The target is a glycosyltransferase family 2 protein from Bacteroides thetaiotaomicron.

Target sequence: MRYVLPKFTFSLCVYFKKSLDSILYQTLLPAEVVLVKDGILTDDLNCIVKEYSQKYPILKVISLPVNQGLGKALNEGLKHCSYDLVARMDTDDIAKPDRFEKQIRVFQEHPELDVVGAWIDEFEETTSNIISTRKLPEVHDDICQFAKKRNPENHPVIMFRKQAVLAAGGYQHFPLFEDYYLWIRMLQNGAKFYNIQESLLYFR

Starting nanobody, numbered sequentially along the chain: QVQLVESGGGLVQPGGRLRLSCAASGFTSDFLFMQWYRQSPGTERELVAAIIIYFEKTDYGDSVKGRFTISRDNAKTTVYLEMNSLKPEDTATYYCSAVSDLREYWGRGTQVTVSS

Predicted complex (target, then binder):
């Protein structure tokens, strides 16, 4: 059981619709979608949010009065997550259709895992124009070695156990590295990591 | 034995300055992050400044930008926090923190008091 914790940035309406549709049209549907509005949105974006909220009861909208930065927006979204498995995505990215099914299957087959990531395809203009793939090591021990020097996870494609994140203190204010610092603290707590060795997300 | 030891705290008047030092000893691996945090009684611990070693980048909490500067020595065993234009709201216990070999380490703290 899982849902998406997207962050609102001031993105174009076309990109936002495609992004939101990609998580609503998964082969394994999320039980809950928490959308955090981090500050004031355009009228066009607010209209899209209203339309989707009326159409999709699983969509929960959380409004923050000012833009408070990524770490605080993520923590506020986590407070409103009702289920232990949480998937995260930015509002201008596109999840591949079987992302949640594949990540959930890994958790079901390996219940000792706390974090399941994957690769991402970076694209330009359309998802048919892939300019690179950001690949990461697969298994926990290789992830630990990689983490000593570099961020071992693609944050836009992460799925994790909420309680493992909260036990590490959640996201903390650490601009540009909120996720990397969280992974370090989780690894120190004995959390177990895995990366699926294929791209599950188109990263804009 | 692995240690982070802060020094340089004290009492200073508003508008004054202080320089905090954090001496690191007993570490066998390079640092990934080195940081200063602060905490006043009844509040949460707050990031003041950070050095991300691998990227050679610094970052600051919003309340101290332009007033505080984090740096480290050429031997890379000591981190400094230069605090200028001090305000009463800067009064706190200041903690040094570092990440090395996937572990987070903390010093015991040093008190800074800004008061007339």
């Amino acid at each position: 059981m899982r849902y998406v914790l997207p962050k609102f940035t001031f993105s174009l309406c076309v990109y936002f619709k495609k992004s939101l549709d990609s998580i609503l049209y998964q082969t394994l549907l999320p039980a809950e979608v928490v959308l955090v509005k981090d500050g004031i949105l355009t009228d066009d974006l607010n209209c899209i949010v209203k339309e989707y909220s009326q159409k999709y009861p699983i969509l929960k909208v959380i409004s923050l009065p000012v833009n408070q930065g990524l770490g605080k927006a993520l923590n506020e979204g986590l407070k409103h997550c009702s289920y232990d498995l949480v998937a995260r995505m930015d509002t201008d990215d596109i999840a591949k259709p079987d992302r949640f099914e594949k990540q959930i299957r890994v958790f079901q087959e390996h219940p000792e895992l706390d974090v399941v990531g994957a690769w991402i395809d970076e694209f330009e203009e359309t998802t048919s124009n892939i300019i690179s793939t950001r690949k990461l090591p697969e298994v926990h021990d290789d992830i630990c070695q990689f983490a000593k020097k570099r961020n071992p996870e693609n944050h836009p494609v992460i799925m994790f156990r909420k309680q493992a994140v909260l036990a590490a203190g959640g996201y903390q204010h650490f601009p540009l590295f909120e996720d990397y610092y969280l992974w370090i603290r989780m690894l120190q707590n004995g959390a177990k990591f895995y990366n699926i060795q294929e791209s599950l997300l188109y990263f804009r | 034995q692995v240690q982070l030891v802060e020094s340089g705290g004290g009492l200073v008047q508003p508008g004054g300055r202080l320089r905090l030092s954090c001496a690191a000893s007993g570490f066998t691996s390079d640092f990934l992050f080195m940081q200063w945090y602060r905490q006043s009684p009844g509040t949460e611990r707050e990031l003041v400044a950070a050095i991300i070693i691998y990227f050679e980048k610094t970052d600051y909490g919003d309340s101290v930008k332009g007033r505080f500067t984090i740096s480290r020595d050429n031997a890379k065993t000591t981190v400094y926090l230069e605090m200028n234009s001090l305000k009463p709201e800067d009064t706190a216990t200041y903690y040094c923190s570092a990440v090395s070999d996937l572990r987070e380490y903390w010093g015991r703290g040093t008190q800074v008091t800004v008061s007339s």

Nothing here is measured: every structure and every change in binding is a computed prediction.

## Design 1: p.Leu32Phe

Leu32, in the binder's CDR1, rests against the target's helical residues Tyr180 and Ile184. Replacing it with phenylalanine is predicted to hurt binding, so the starting sequence remains the baseline, the best design so far. The model cannot place the variant with confidence. A rigid aromatic ring may be too bulky for this spot, but there are no reliable contacts to confirm it.

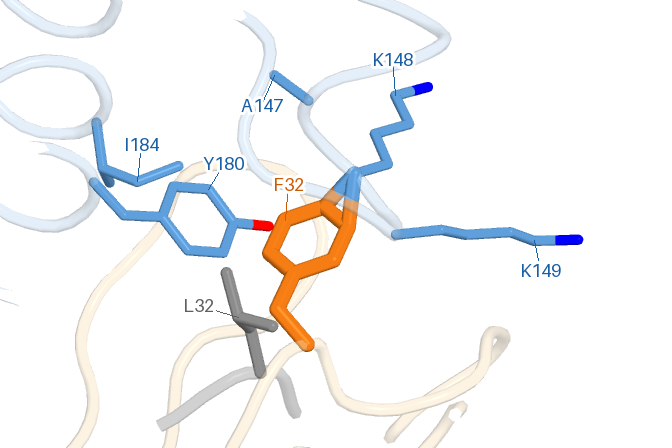
The p.Leu32Phe swap near target Lys148, Tyr180 and Ile184, with the old side chain in gray, the new one in orange and target residues in blue. The close-ups each come from a single predicted structure, whose polar contacts are dashed; the discussion ignores those that don't recur across predictions.

## Design 2: p.Asp59Thr

Asp59 in CDR2 lies against Pro175, in a loop of the target. Given p.Asp59Thr, the variant is expected to surpass the baseline by a wide margin, and it takes over that role. Thr59 forms a hydrogen bond to the backbone of Pro175, while a backbone hydrogen bond with target Gln188 passes from binder Glu104 to Leu102. Threonine probably suits this largely nonpolar loop because it offers a hydrogen bond donor without the cost of burying a charge.

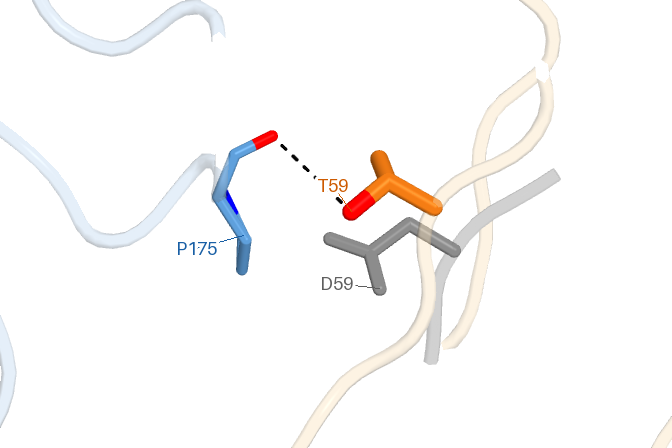
The p.Asp59Thr swap beside target Pro175.

## Design 3: p.Leu32His + p.Tyr54Glu

Binder Leu32 touches target Tyr180 and Ile184, and Tyr54 in CDR2 leans on target Lys149. Swapping both yields a binder predicted to grip less firmly than the baseline, and neither change is kept.

His32 hydrogen bonds to the backbone of target Ala147 and Lys148 and rests on the latter, leaving its former partners. Glu54 touches target Lys149 and Arg150, and binder Asp30 gains a salt bridge to Lys149. These polar gains may fail to repay the lost hydrophobic packing, although the two swaps cannot be judged separately.

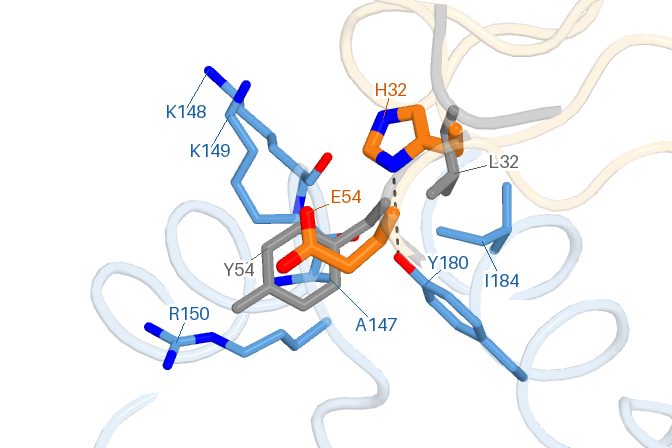
The p.Leu32His + p.Tyr54Glu swaps, with target Ala147, Lys148, Lys149, Arg150, Tyr180 and Ile184.

## Design 4: p.Phe33Leu

Phe33 in CDR1 sits among the target's aromatic residues Phe174, Tyr180 and Tyr181. Leucine here is predicted to disfavor complex formation strongly, and the baseline stands.

The binder shifts its pose, and Leu33 meets Tyr181 and Ile184 instead. Binder Leu32 loses Tyr180, and Gln35 leaves Phe174 to take over a hydrogen bond to Tyr181 from binder Tyr37. Leucine is hydrophobic too, so the likely deficit is one of size and shape: a broad, flat ring can span this aromatic cluster.

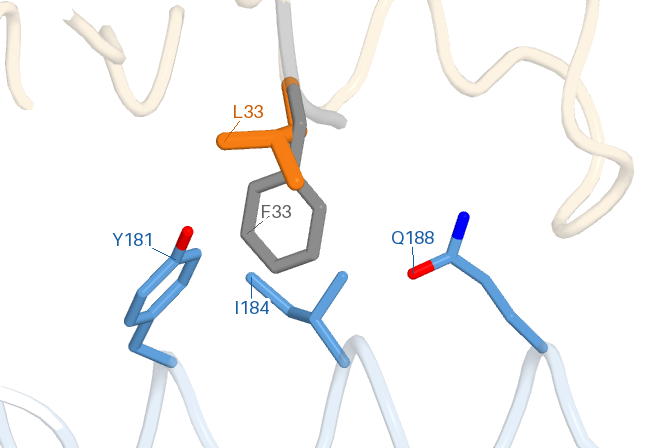
The p.Phe33Leu swap with target Tyr181, Ile184 and Gln188, the old binder superposed on the new pose.

## Design 5: p.Phe33Ile + p.Ile52Ala

The swap of Phe33, with its aromatic partners, now comes with one at Ile52, a CDR2 residue that touches target Phe177. The computed result is much weaker binding, and the pair is dropped.

Ile33 contacts target Phe177 and Tyr181 but neither Phe174 nor Tyr180. Ala52 touches Phe174 and Phe177, while binder Gln35 and Leu47 lose Phe174. Removal of the ring is a plausible cause, in line with design 4, though the smaller residue at 52 may contribute.

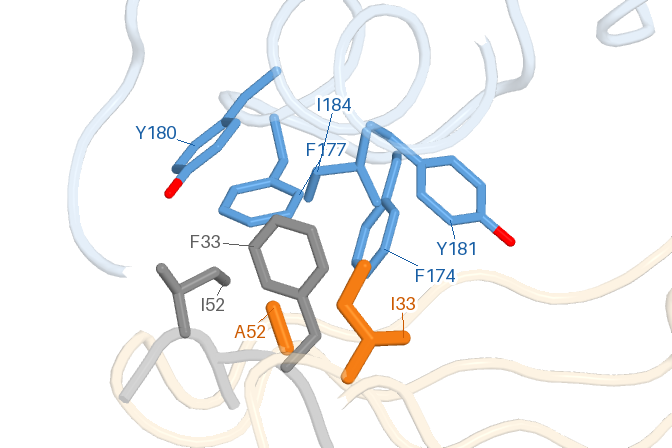
The p.Phe33Ile + p.Ile52Ala swaps among target Phe174, Phe177, Tyr180, Tyr181 and Ile184.

## Design 6: p.Leu32Tyr + p.Phe33Tyr

Together, binder Leu32 and Phe33 cover target Phe174, Tyr180, Tyr181 and Ile184. With tyrosine at both positions, the interface is predicted to become far weaker, so the baseline is unchanged. No dependable pose emerges. A ring at 32 is already suspect from design 1, and a hydroxyl at 33 might be hard to bury, but the blame cannot be apportioned.

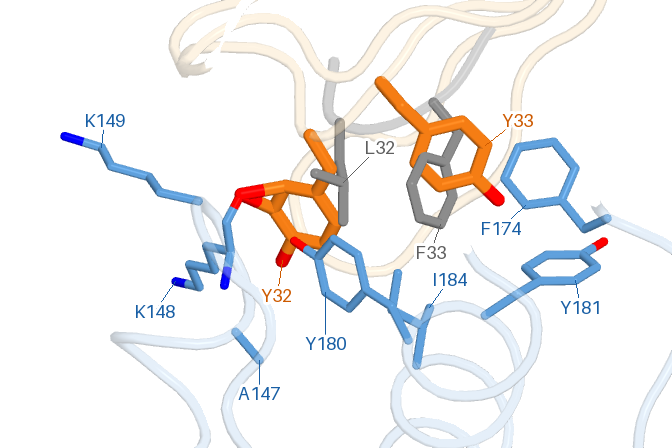
The p.Leu32Tyr + p.Phe33Tyr swaps near target Lys148, Phe174, Tyr180, Tyr181 and Ile184.

## Design 7: p.Leu32Ile

Consider next an isomer of Leu32, the binder residue lying on target Tyr180 and Ile184. Isoleucine is predicted to help binding, and this design becomes the baseline.

Ile32 keeps both partners and adds target Lys148, while neighboring Phe33 now also reaches Ile184. Since size and hydrophobicity hardly change, the gain probably comes from shape. Branching nearer the backbone seems to fit a site where every design with a ring has fared worse.

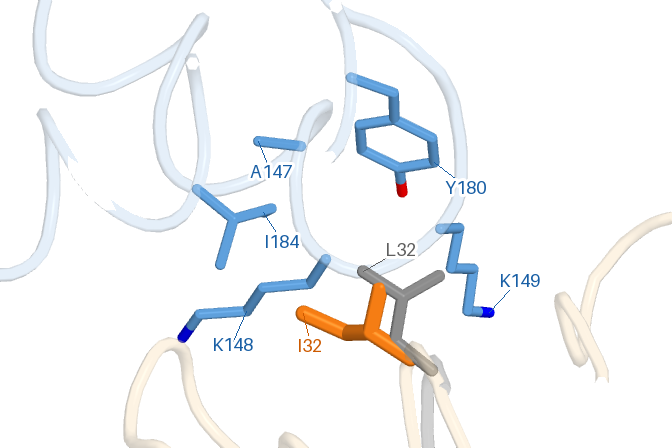
The p.Leu32Ile swap with target Lys148, Tyr180 and Ile184.

## Design 8: p.Asp101Gln + p.Arg103Ala

In CDR3, Asp101 forms a salt bridge with target Lys148, and Arg103 only grazes target Gln188. With both replaced, the variant is expected to outdo the baseline, and both swaps carry forward.

Gln101 hydrogen bonds to the backbone of target Cys144, lies against Cys144 and Leu187, and makes a backbone-to-backbone hydrogen bond with Gln188. Ala103 also bonds to Gln188 through its backbone. Elsewhere, binder Ile52, Thr59 and Val99 gain target Tyr180, Phe177 and Tyr181, respectively, while some contacts vanish, including the hydrogen bond from binder Tyr37 to Tyr181. The salt bridge appears dispensable, perhaps because a less charged loop settles better against the helices, but neither swap earns the credit alone.

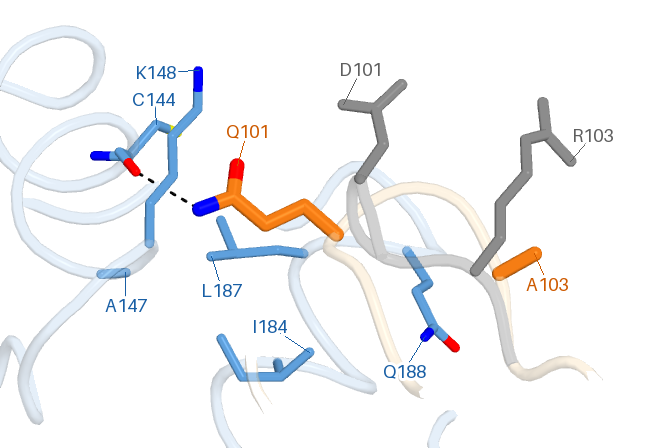
The p.Asp101Gln + p.Arg103Ala swaps with target Cys144, Lys148, Leu187 and Gln188, the old binder superposed on the new pose.

## Design 9: p.Phe33Gly + p.Ser100Ala

Binder Phe33 now touches target Phe174, Tyr180, Tyr181 and Ile184, and Ser100 in CDR3 bonds through its backbone to target Gln188. The double swap yields a binder predicted to hold the target far less firmly, and it is set aside. Its placement is too uncertain to read contacts from. Alanine can still make a backbone hydrogen bond, whereas glycine removes the whole side chain at 33, making that the likelier, though unproven, cause.

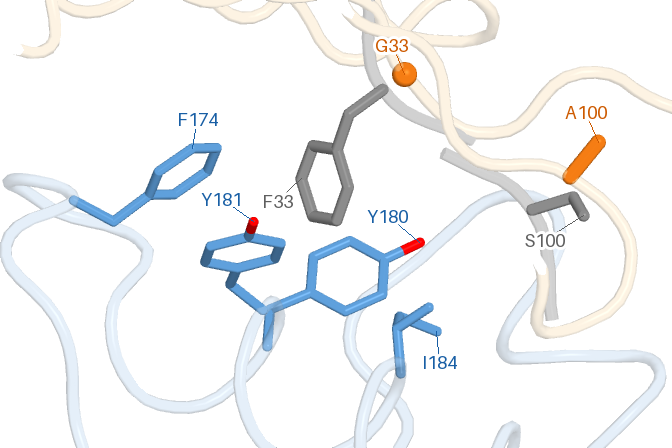
The p.Phe33Gly + p.Ser100Ala variant superposed on the earlier pose, with target Phe174, Tyr180, Tyr181 and Ile184.

## Design 10: p.Ile52Leu + p.Gln101Leu

Binder Ile52 contacts target Phe177 and Tyr180, while Gln101 touches Cys144 and Leu187 and hydrogen bonds to the target backbone. Leucine at both positions is predicted to favor complex formation, giving a new baseline.

Leu52 retains the same partners. Leu101 gives up the hydrogen bonds and nestles among target Cys144, Lys148, Ile184 and Leu187, while binder Phe33 exchanges Tyr181 for Phe177. This helical patch, including the aliphatic stem of the lysine, plausibly prefers a hydrophobic partner, although the swap at 52 may share in the gain.

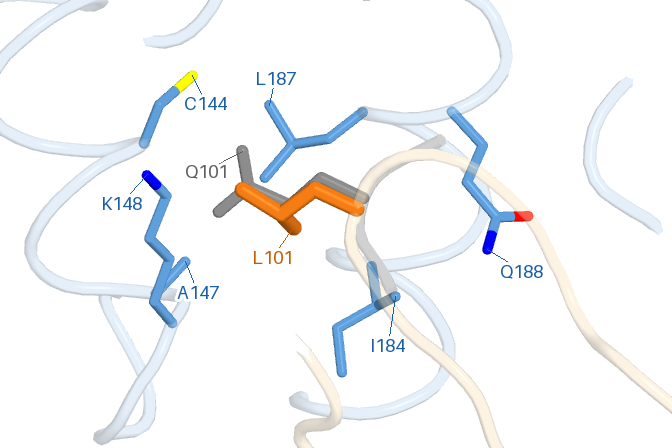
The p.Gln101Leu swap among target Cys144, Lys148, Ile184 and Leu187.

## Design 11: p.Lys57Arg

Lys57 in CDR2 makes only glancing contact with target Phe177. Computed binding with arginine is essentially unaltered, so lysine stays. Arg57 does rest on the ring, but the contact may be too peripheral to matter.

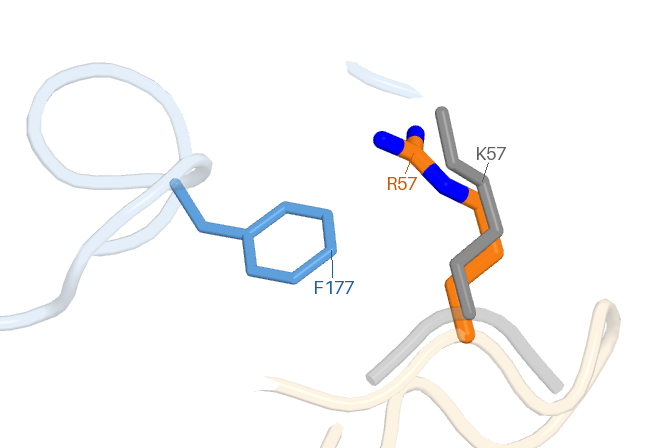
The p.Lys57Arg swap beside target Phe177.

## Design 12: p.Phe55Leu

Phe55 in CDR2 lies against Arg150, a loop residue of the target. Under p.Phe55Leu, the interface is expected to be neither stronger nor weaker, and the baseline holds. Leu55 keeps the contact, suggesting that aromatic character contributes little here, in contrast to position 33.

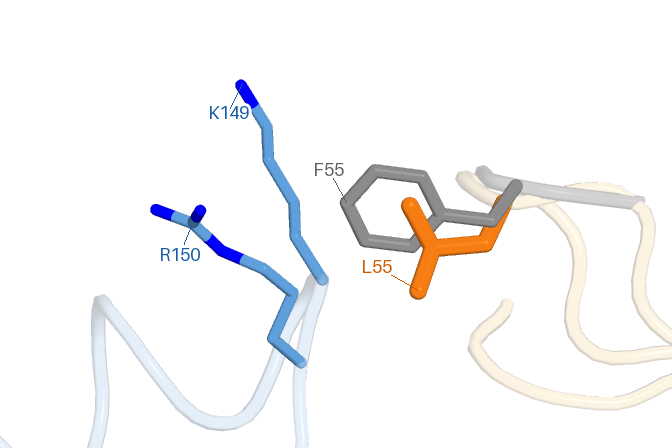
The p.Phe55Leu swap near target Lys149 and Arg150.

## Design 13: p.Leu52Tyr

Take binder Leu52, which touches target Phe177 and Tyr180. Tyrosine in its place makes no clear difference to predicted binding and is not adopted. Tyr52 keeps both partners, reaches target Lys149 and hydrogen bonds to its backbone, while binder Leu101 trades target Leu187 for Ala147. There seems to be room for a ring, but the new bond may merely offset the cost of shedding water.

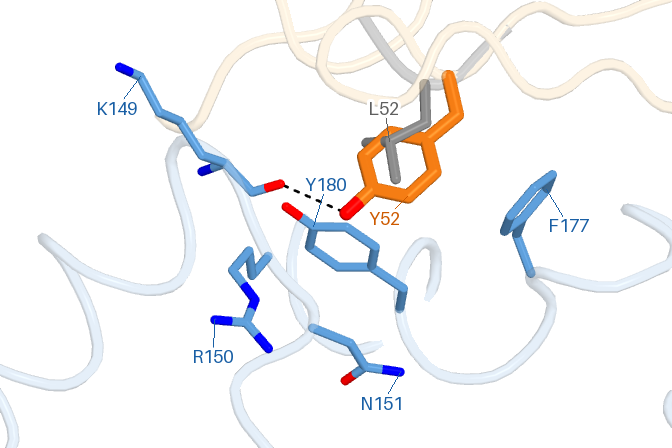
The p.Leu52Tyr swap with target Lys149, Phe177 and Tyr180.

## Design 14: p.Phe55Asn + p.Lys57Glu

Binder Phe55 rests on target Arg150, and Lys57 skims target Phe177. Given these two swaps, the variant is expected roughly to equal the baseline, which is retained. Asn55 has no persistent partner, but binder Tyr54 picks up Arg150. Glu57 touches Phe177, which binder Leu52 loses. Tolerance of both a lost ring and a reversed charge suggests that these positions matter little.

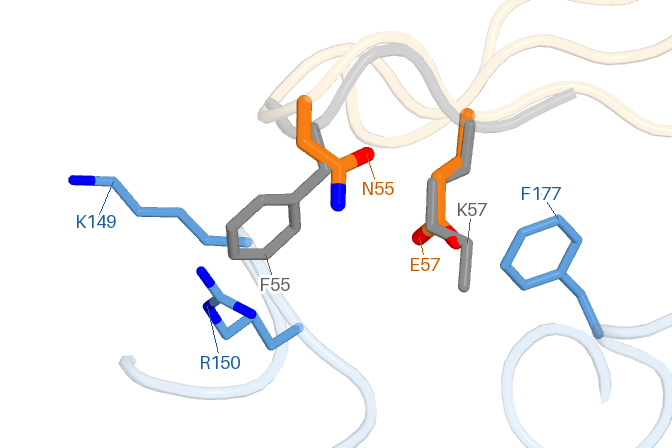
The p.Phe55Asn + p.Lys57Glu swaps with target Lys149, Arg150 and Phe177.

## Design 15: p.Tyr54His

Binder Tyr54 leans on target Lys149. Histidine yields a binder predicted to grip about as firmly as the baseline, so tyrosine remains. His54 preserves the contact, binder Phe55 also reaches Lys149, and Leu52 loses target Phe177. Either ring is apparently adequate against the flexible lysine.

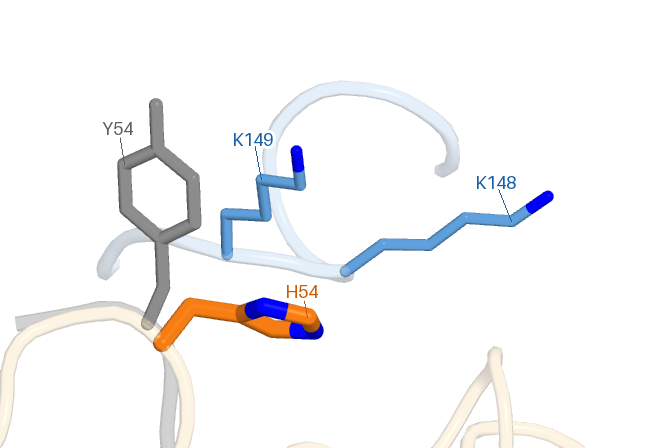
The p.Tyr54His swap near target Lys148 and Lys149.

## What the predictions favor

The best overall is design 10, which differs from the start by p.Leu32Ile + p.Ile52Leu + p.Asp59Thr + p.Asp101Leu + p.Arg103Ala. Its interface is modelled with confidence, and its predicted binding is far better than that of the starting nanobody.

Final sequence: QVQLVESGGGLVQPGGRLRLSCAASGFTSDFIFMQWYRQSPGTERELVAAILIYFEKTTYGDSVKGRFTISRDNAKTTVYLEMNSLKPEDTATYYCSAVSLLAEYWGRGTQVTVSS

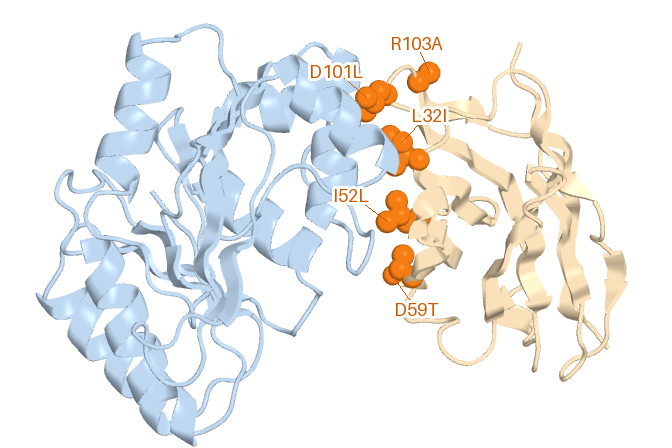
The final complex, with the target in pale blue, the binder in pale orange and the side chains that differ from the start as orange spheres.

The predictions favor a hydrophobic center with well-placed hydrogen bonds around it. Binder position 33 calls for phenylalanine, facing target Phe174, Phe177, Tyr180 and Ile184. Position 32 does best with a branched aliphatic side chain, especially isoleucine. Leucine at 101, introduced together with leucine at 52, suits the helical patch of target Cys144, Lys148, Ile184 and Leu187.

At binder position 59, neutral threonine is strongly preferred to aspartate and bonds to the backbone of target Pro175. The backbones of binder Ser100 and Ala103 engage target Gln188, and Glu104 bonds to target Tyr181. Position 52 accepts leucine or tyrosine, while 54, 55 and 57 tolerate some variation without predicted gain.

The models argue against rings at 32, against shrinking Phe33, and against giving up hydrophobic packing simply to add hydrogen bonds or salt bridges.